# Swap by Swap: A Minibinder on Ribosome-Binding Factor A

Target, bacterial ribosome-binding factor A: MSKMRAERVGEQMKKELMDIINNKVKDPRIGFITITDVQVTNDLSLAKVYLTVLGNEKEVDDTFKALEKAKGFIKSELGSRMRLRIVPELQFEYDHSIEYGNKIEKMIQDLHKKD
Starting binder, a 76-residue minibinder: EEDDEPKEGETEEEIARRFRRRIRRLQRYYAGGFEYLYEKNGGTYEPEQAELATRLFILEILEAIRDYKRARRRAQ

Predicted complex (target, then binder):
């Protein structure tokens, strides 16, 4: 799979995962989340899901525990929606870069790029 | 949701309409995020949490603008 195709798959997974987690996972420990990026390996074996959680440290920890417990369900829903030959393993990671503004600055730079 | 996906042969008006829907959805989602923080904090805002919510909203708006510009270029 090309780099561009892996990026497109990651973008679609980001959309689907947001919907699945917000609307299909019925665990009250899941706080207010934002998925900021999904990075998929070219062979679709692994997807790193970067997210943030609004709240204190306890609420963040509880959200990650709930996501790990629901991982099988989330993978099943994702596979159904995306029609992939294999459903990647999901790694949920906290995205610390938002707190320091790095991701916003990179996006601003990307918006200025021209051919 | 399905209306948020780019389509082949989109007009400029369709692209703008899809963008506006995405912006309104983001506004509602993060308004909900601030309400969530207010409720969880007993009727006030913790400054670092409010700042994080604001940064996330800004990021998603920038992504929407990027996607809008990309769609406009393809339509031209």
């Amino acid at each position: 799979m090309s780099k561009m195709r892996a990026e497109r798959v990651g973008e679609q997974m980001k959309k689907e995962l947001m919907d699945i987690i917000n609307n299909k996972v019925k665990d009250p420990r899941i706080g207010f989340i934002t998925i900021t990026d999904v990075q998929v390996t070219n062979d679709l074996s692994l997807a790193k899901v970067y997210l943030t959680v609004l709240g204190n440290e306890k609420e963040v920890d509880d959200t990650f525990k709930a996501l790990e417990k629901a991982k099988g369900f989330i993978k099943s829903e994702l596979g159904s929606r995306m029609r992939l030959r294999i459903v990647p393993e999901l790694q949920f990671e906290y995205d610390h870069s938002i707190e320091y503004g790095n991701k916003i600055e990179k996006m601003i730079q990307d918006l200025h790029k021209k051919d | 949701e399905e209306d948020d996906e780019p389509k082949e042969g989109e007009t400029e008006e369709e692209i703008a309409r899809r963008f506006r829907r995405r912006i309104r959805r983001l506004q509602r989602y993060y308004a909900g995020g601030f309400e969530y923080l207010y409720e969880k904090n007993g009727g006030t805002y913790e400054p670092e949490q409010a700042e994080l919510a604001t940064r996330l909203f800004i990021l998603e708006i920038l992504e929407a603008i990027r996607d809008y510009k990309r769609a406009r270029r393809r339509a031209q």

The target helps the small ribosomal subunit mature, and the chain shown may be only one domain of it. Every structure and every binding verdict below was computed; none was measured.

The site on the target was largely nonpolar, with charge around it. Phe32, Thr34, Thr52 and Leu54 lay toward one end, Ile98 and Ile104 further along, and Met107 and Leu111 on a helix at the other end. Lys14, Lys15, Glu59 and Lys103 supplied charge.

The binder met this surface with two helices. On helix 1, Tyr29, Tyr30 and Tyr36 gathered around target Phe32, Leu37 touched Leu54, and Lys40 lay by Glu59. On helix 2, Leu52, Ala53 and Leu56 covered Leu54, Ile98 and the threonines, while Leu62, Ile65 and Arg66 reached Leu111. Binder Glu5 and Glu63 formed salt bridges with Lys15 and Lys14.

In each round, one or two swaps were made in the incumbent, the best design so far, and the result was compared with it. Try guessing each outcome from the heading before reading on.

## Round 1: Q49E

This swap gave binder helix 2 a glutamate in place of Gln49. The predicted effect was neutral, and the incumbent stayed. Gln49 had touched target Gly55. Glu49 kept that contact and added a hydrogen bond to the backbone of Asn56, but its negative charge also sat close to target Glu59. Gain and repulsion may have roughly cancelled.

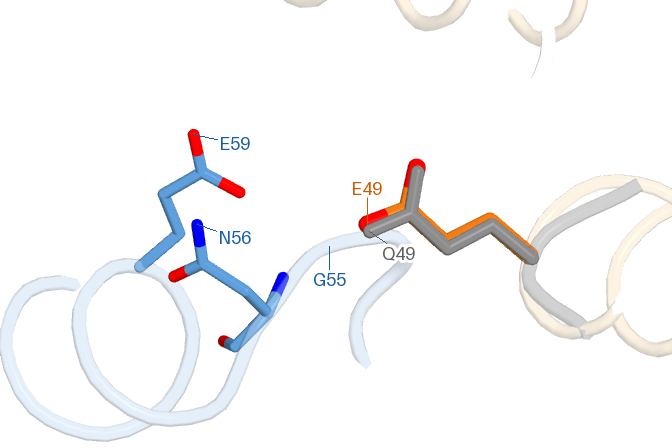
Close-up of Q49E with target residues Gly55, Asn56 and Glu59; the old side chain is gray, the new one orange and the target's residues blue. Here and below, any dashes link polar atoms that lie close in one sampled model; the text goes by what most predictions agree on, which may be fewer bonds.

## Round 2: E5F and L56F

One swap fell in the binder's N-terminal loop, the other in helix 2. Together they had a strongly negative predicted effect, so neither was kept. Glu5 had paired with target Lys15, and Leu56 had sat against Thr34, Thr52 and Ile98. The variant's prediction gave no reliable placement for either phenylalanine. Phenylalanine is bulkier than leucine and may have fitted poorly at 56, but the loop swap could also be to blame.

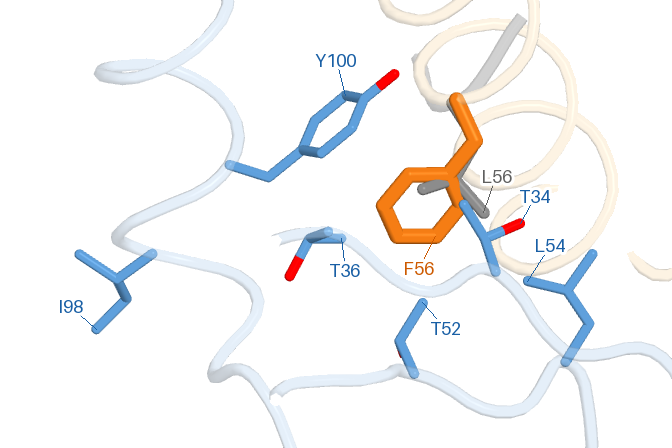
Close-up of L56F, with target residues Thr34, Thr36, Thr52, Leu54, Ile98 and Tyr100.

## Round 3: L56S

Here Leu56 alone became serine, and the variant was expected to be a far weaker binder. The incumbent was unchanged. Leucine's contacts with target Thr34, Thr52 and Ile98 could not be replaced by any dependable new ones. Serine is small and polar, so the likely cost was lost nonpolar contact. With no second swap involved, this result can be assigned to position 56.

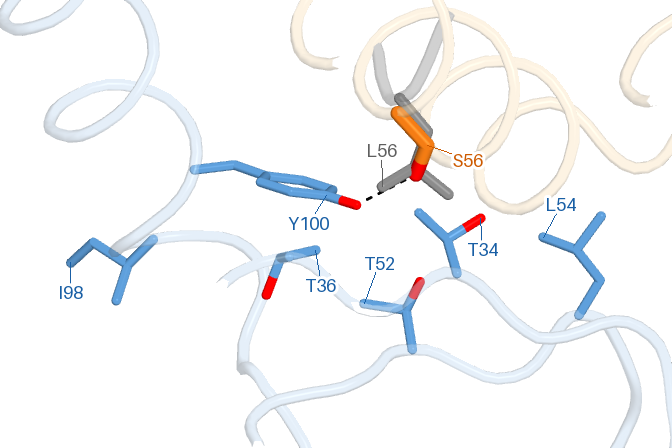
Close-up of L56S, with target residues Thr34, Thr36, Thr52, Leu54, Ile98 and Tyr100.

## Round 4: Q49Y

Position 49 returned, this time with tyrosine. The predicted effect was negative, and the swap was dropped. Tyr49 still touched target Gly55 and gained a hydrogen bond to the backbone of Asn56, so the listed contacts do not explain the decline. Tyrosine's greater bulk is one possible cause.

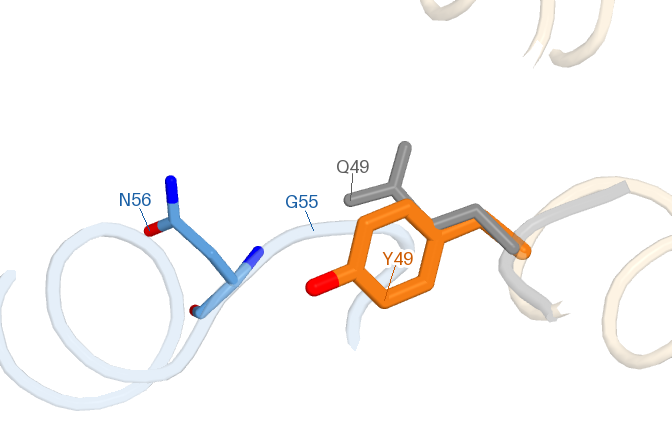
Close-up of Q49Y, with target residues Gly55 and Asn56.

## Round 5: L52I and L56Q

Both swaps were in helix 2, and the pair was expected to bind much more weakly than the incumbent, which stayed in place. Leu52 had contacted target Leu54 and Ile98, while Leu56 had covered Thr34, Thr52 and Ile98. Neither replacement had a trustworthy position in the prediction. Glutamine is polar where leucine was not, which may have hurt, though this round cannot separate the two swaps.

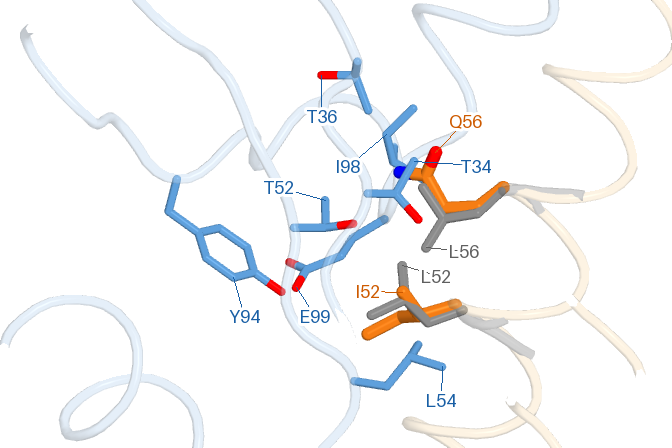
Close-up of L56Q and L52I, with the variant superimposed on the earlier design's pose and target residues Thr34, Thr36, Thr52, Leu54, Tyr94, Ile98 and Glu99 drawn.

## Round 6: L52I and E63Q

L52I came back with a different partner, also in helix 2. The predicted effect was negative, and the incumbent held. Ile52 made only marginal contact with target Thr52, Leu54 and Ile98. Gln63 kept a hydrogen bond to Lys14 but, being uncharged, lost the salt bridge that Glu63 had made. Binder Glu60 and Arg66 formed new salt bridges with Lys14 and Glu11, evidently without making up the difference. The blame cannot be divided.

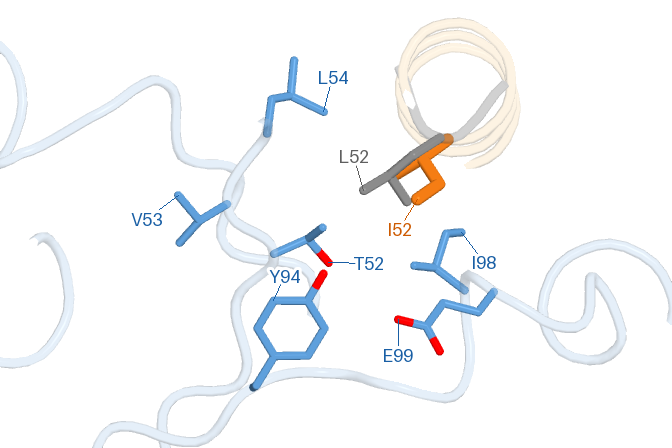
Close-up of L52I, with target residues Thr52, Val53, Leu54, Tyr94, Ile98 and Glu99.

## Round 7: Y30R and A53S

This pair spanned both binder helices. It was expected to be a much weaker binder, and neither swap went forward. Tyr30 had lain against target Phe32 and hydrogen-bonded to Thr34; Ala53 had touched Leu54. No dependable interface was predicted for the variant. Exchanging an aromatic ring for a charged chain beside Phe32 may have been costly, but the serine swap was not tested separately.

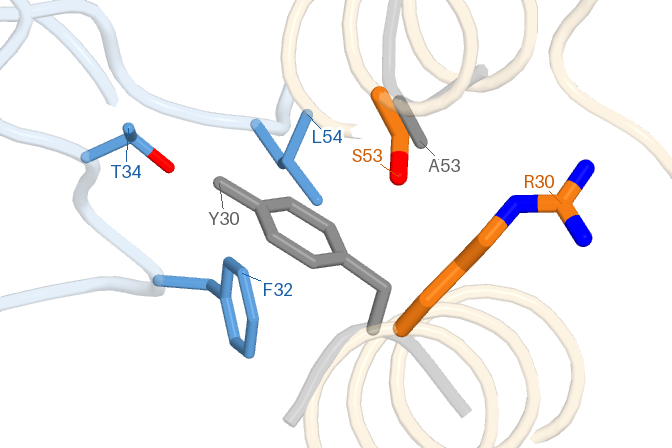
Close-up of Y30R and A53S, with the variant superimposed on the earlier design's pose and target residues Phe32, Thr34 and Leu54 drawn.

## Round 8: Y36R

In helix 1, Tyr36 alone became arginine. The predicted effect was strongly negative, leaving the incumbent as it was. Tyr36 had rested against target Phe32, and the model offered no reliable position for Arg36. The probable reason is that a charged side chain replaced an aromatic one at a nonpolar contact.

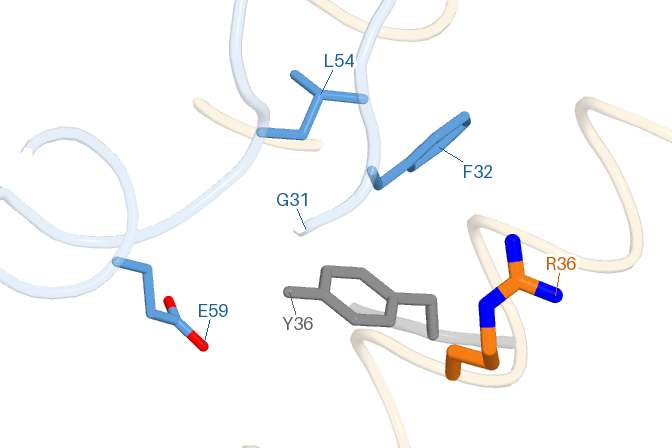
Close-up of Y36R, with target residues Gly31, Phe32, Leu54 and Glu59.

## Round 9: K40V

Also in helix 1, Lys40 became valine. The predicted effect was positive, so K40V was carried forward and its design became the incumbent. Val40 still touched target Glu59, despite giving up a charge opposite to glutamate's. Elsewhere, binder Tyr36 now reached Leu54, and Asn41 and Gln49 each hydrogen-bonded to Asn56. Those added contacts may account for the gain, though why valine brought them about is unclear.

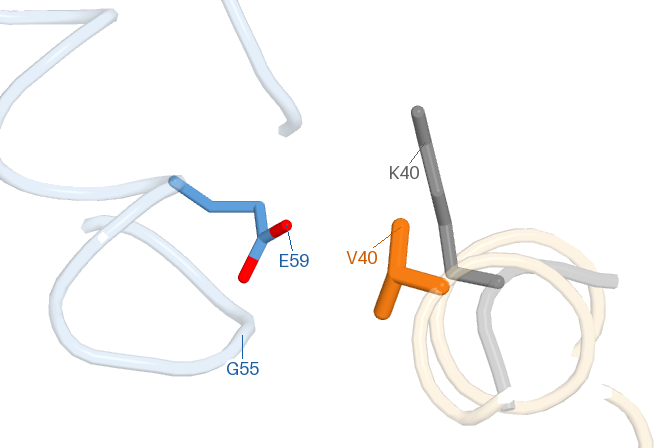
Close-up of K40V, with target residues Gly55 and Glu59.

## Round 10: L62R

This swap placed arginine at position 62 in helix 2. It was expected to be a far weaker binder, and the K40V design remained the incumbent. Leu62 had touched target Met107 and Leu111, both nonpolar. Arg62 had no dependable placement, plausibly because a charged group suits that neighborhood poorly.

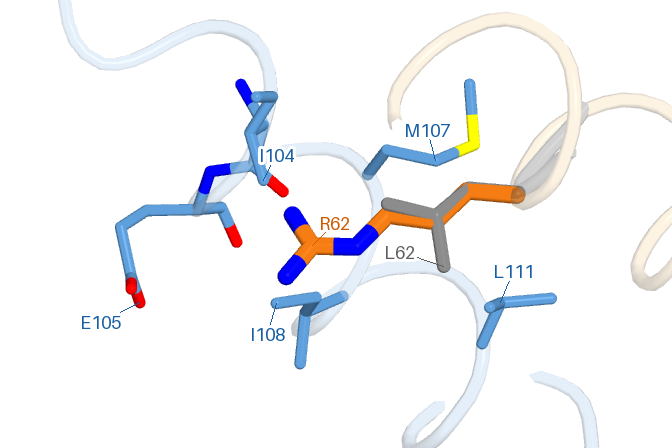
Close-up of L62R, with the variant superimposed on the earlier design's pose and target residues Ile104, Glu105, Met107, Ile108 and Leu111 drawn.

## Round 11: Y29K

Tyr29 of helix 1 became lysine, with a negative predicted effect, and the swap was not kept. Tyr29 had touched target Met18 and Phe32 and hydrogen-bonded to the backbone of Ile33. Lys29 kept Phe32 and gained a hydrogen bond to Thr34, but lost the other two contacts. Binder Asn41 also lost its bond to Asn56. Losing the aromatic ring is a likely part of the cost.

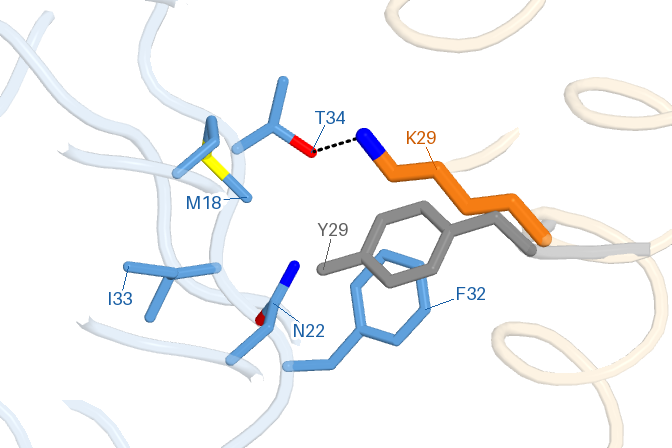
Close-up of Y29K, with target residues Met18, Asn22, Phe32, Ile33 and Thr34.

## Round 12: E60T and R73Q

Both swaps lay in helix 2, and each removed a charge. The pair was expected to be a stronger binder, so both joined K40V in a new incumbent. The contacts do not show why. Thr60 touched target Thr34 less than Glu60 had, Gln73 had no stable partner where Arg73 had met Asp115, and binder Gln49 lost a hydrogen bond to the backbone of Gly55. Neither swap can be credited alone.

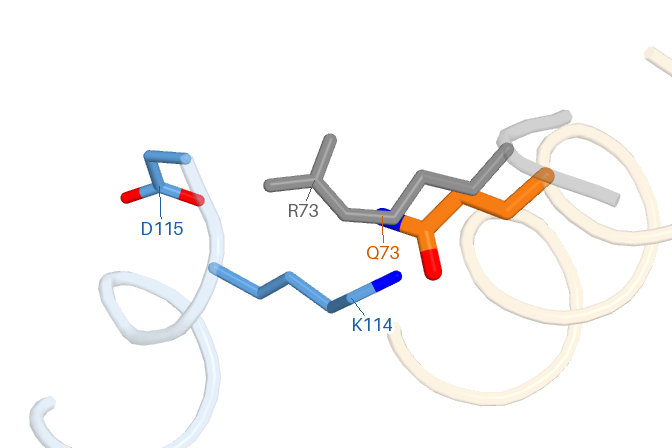
Close-up of R73Q, with target residues Lys114 and Asp115.

## Round 13: L59W

Tryptophan replaced Leu59 in helix 2. The predicted effect was neutral, and the incumbent was retained. The larger side chain kept target Ile98 and Lys103 and added Ile104 and Met107, but gave up Thr36. Binder Arg55 meanwhile lost its hydrogen bond to the backbone of Glu99. Wider contact in one place may have been offset by losses in others.

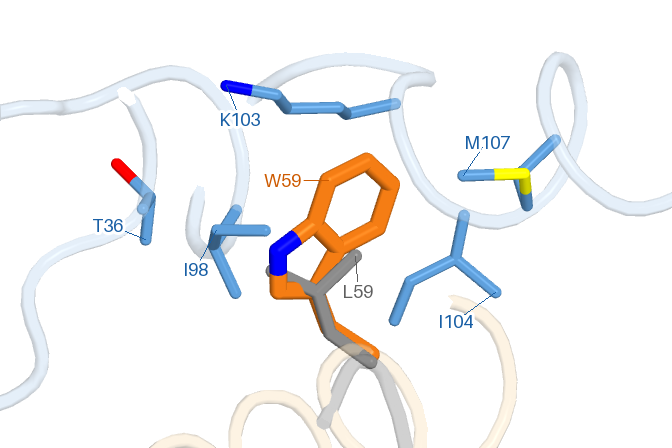
Close-up of L59W, with target residues Thr36, Ile98, Lys103, Ile104 and Met107.

## Round 14: G32D and T60V

One swap was in each helix, and together their predicted effect was negative. Neither was adopted. Binder residue 32 made only slight contact with target Phe32 before and after, as did residue 60 with Thr34. Binder Glu5 gained a salt bridge with Lys15, while Ile65 lost its contact with Leu111. That loss may matter, but the contacts do not settle which swap was responsible.

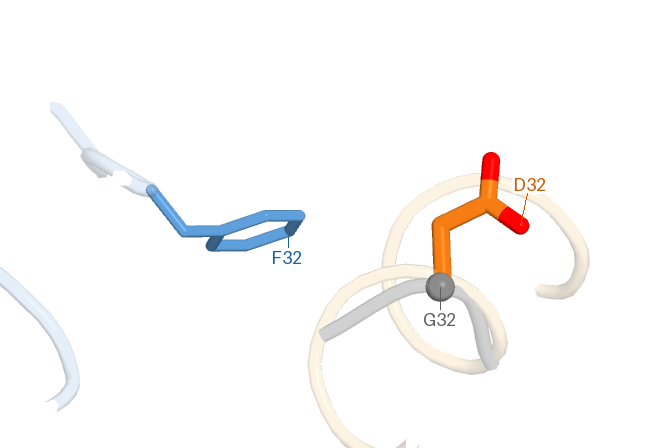
Close-up of G32D, with target residue Phe32.

## Round 15: Q49E

The swap from the first round was repeated in the newer incumbent. This time the predicted effect was strongly negative, and Gln49 stayed. Glu49 still touched target Gly55 and hydrogen-bonded to the backbone of Asn56, in place of glutamine's earlier bond to Asn56. So modest a change does not explain so large a drop. The same swap can be judged differently in a different background.

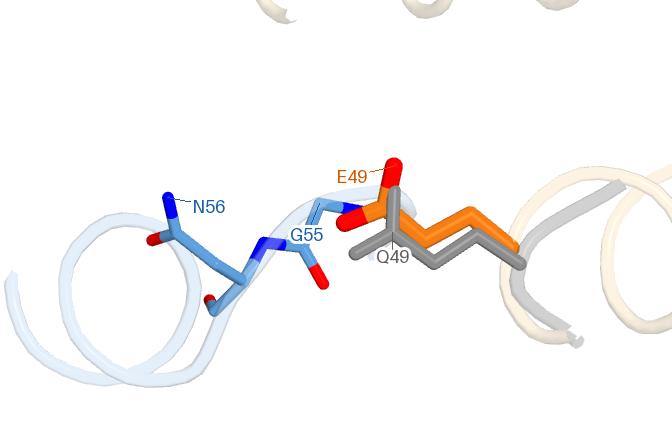
Close-up of Q49E, with target residues Gly55 and Asn56.

## Round 16: K69L

Near the end of helix 2, Lys69 became leucine. No real difference in binding was predicted, so the incumbent stayed. Lys69 had hydrogen-bonded to the backbone of target Leu111, whereas Leu69 only grazed that residue. Binder Leu59 and Glu63 gained contact with Met107 as Leu62 lost Leu111, so the changes may have balanced.

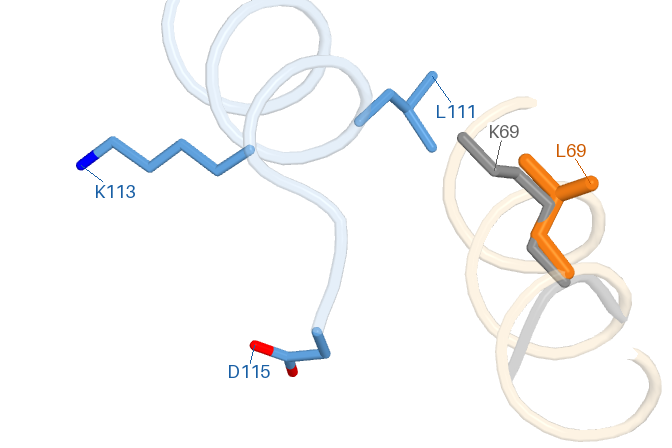
Close-up of K69L, with target residues Leu111, Lys113 and Asp115.

## Round 17: E5T and R66Y

A loop swap was joined to one in helix 2, and the pair was expected to be a weaker binder. Both were set aside. Thr5 removed a negative charge that had been near target Glu16, which might have seemed helpful. Tyr66 still touched Met107 and Leu111, as Arg66 had. Binder Tyr29, however, lost its hydrogen bond to Asn22, and Val40 lost Glu59. The cause remains open.

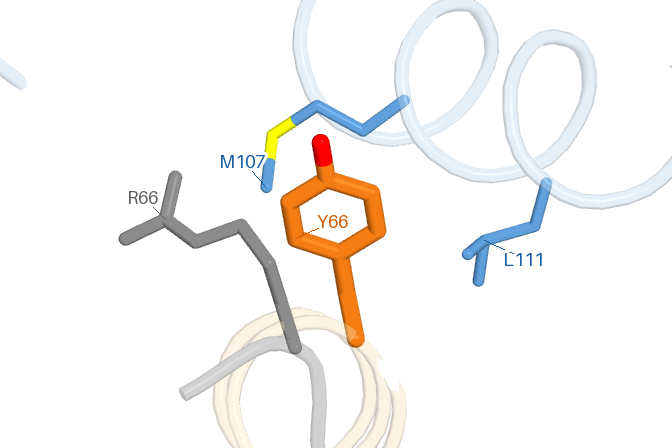
Close-up of R66Y, with target residues Met107 and Leu111.

## Round 18: R55V and E63W

Two charged residues of helix 2 were replaced together. The predicted effect was strongly negative, and the incumbent survived. Arg55 had touched target Ile98 and Ile104 and hydrogen-bonded to the backbone of Ile98 and Glu99, while Glu63 had paired with Lys14. Neither valine nor tryptophan can form a salt bridge, and no reliable pose emerged. The swaps were not separated.

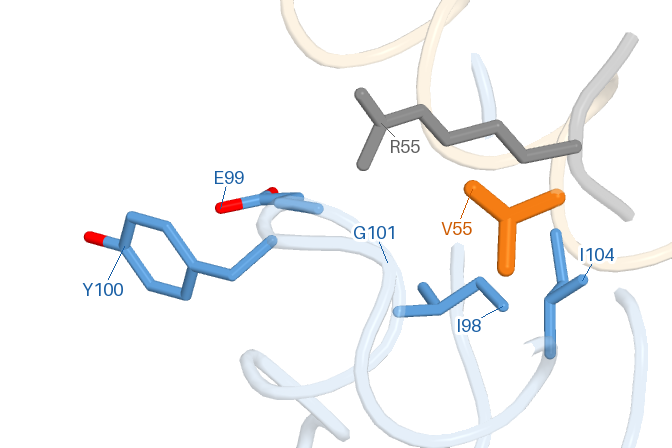
Close-up of R55V, with the variant superimposed on the earlier design's pose and target residues Ile98, Glu99, Tyr100, Gly101 and Ile104 drawn.

## Round 19: R66V

Arg66 was swapped again, now alone and for valine. The variant was expected to be a weaker binder, so arginine stayed. Val66 touched target Met107 and Ile108, losing Leu111. As with tyrosine at this position, binder Tyr29 lost its bond to Asn22. Both replacements also removed a positive charge, which may be the common cost.

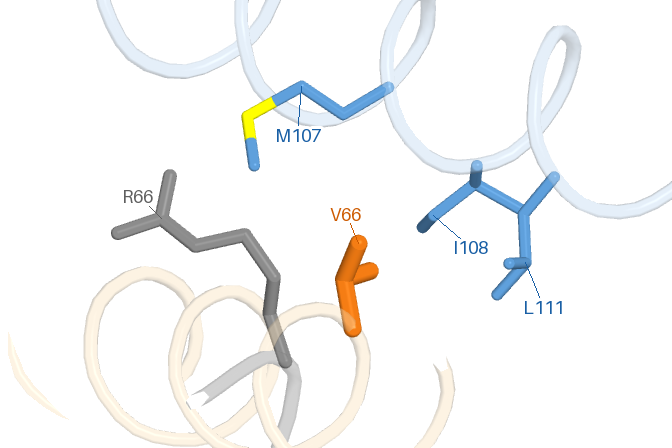
Close-up of R66V, with target residues Met107, Ile108 and Leu111.

## The design that remained

The overall best was the incumbent from round 12, carrying K40V, E60T and R73Q. It was expected to be a far stronger binder than the start.

Final binder: EEDDEPKEGETEEEIARRFRRRIRRLQRYYAGGFEYLYEVNGGTYEPEQAELATRLFILTILEAIRDYKRARQRAQ

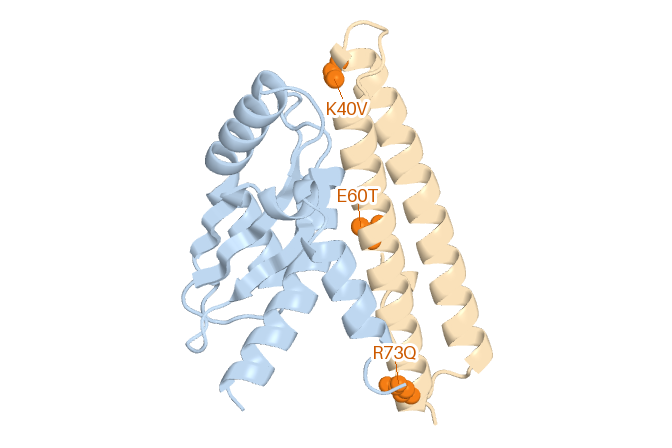
The whole final complex, with the target pale blue, the binder pale orange and the side chains that differ from the start shown as orange spheres.

## What this target wants from a binder

The predictions favor an aromatic cluster on helix 1 around target Phe32. Tyr36 and Tyr29 have the clearest support, since each was replaced alone by a charged residue and lost ground. Tyr30 probably belongs with them, though it was tested only alongside A53S.

On helix 2, they favor leucine at 56, facing Thr34, Thr52 and Ile98, and at 62, facing Met107 and Leu111. Serine at 56 and arginine at 62 each failed alone. Leucine at 52 looks preferable to isoleucine, but that swap always had a partner.

Polar and charged side chains matter too. Arg66 was preferred to valine, and to tyrosine in a paired test. Arg55 and Glu63 make plausible anchors, to the backbone near Ile98 and to Lys14, although no round isolated either. Gln49, beside Gly55 and Asn56, was never improved upon.

Some positions looked more forgiving: tryptophan at 59 and leucine at 69 were predicted to change little. Valine at 40 was favored over lysine, while threonine at 60 and glutamine at 73 were favored only as a pair.

What the predictions advise against is placing charge or small polar groups where the binder meets the target's nonpolar surface. They also caution against judging a swap by contacts alone, or assuming that its effect will carry over to a new background.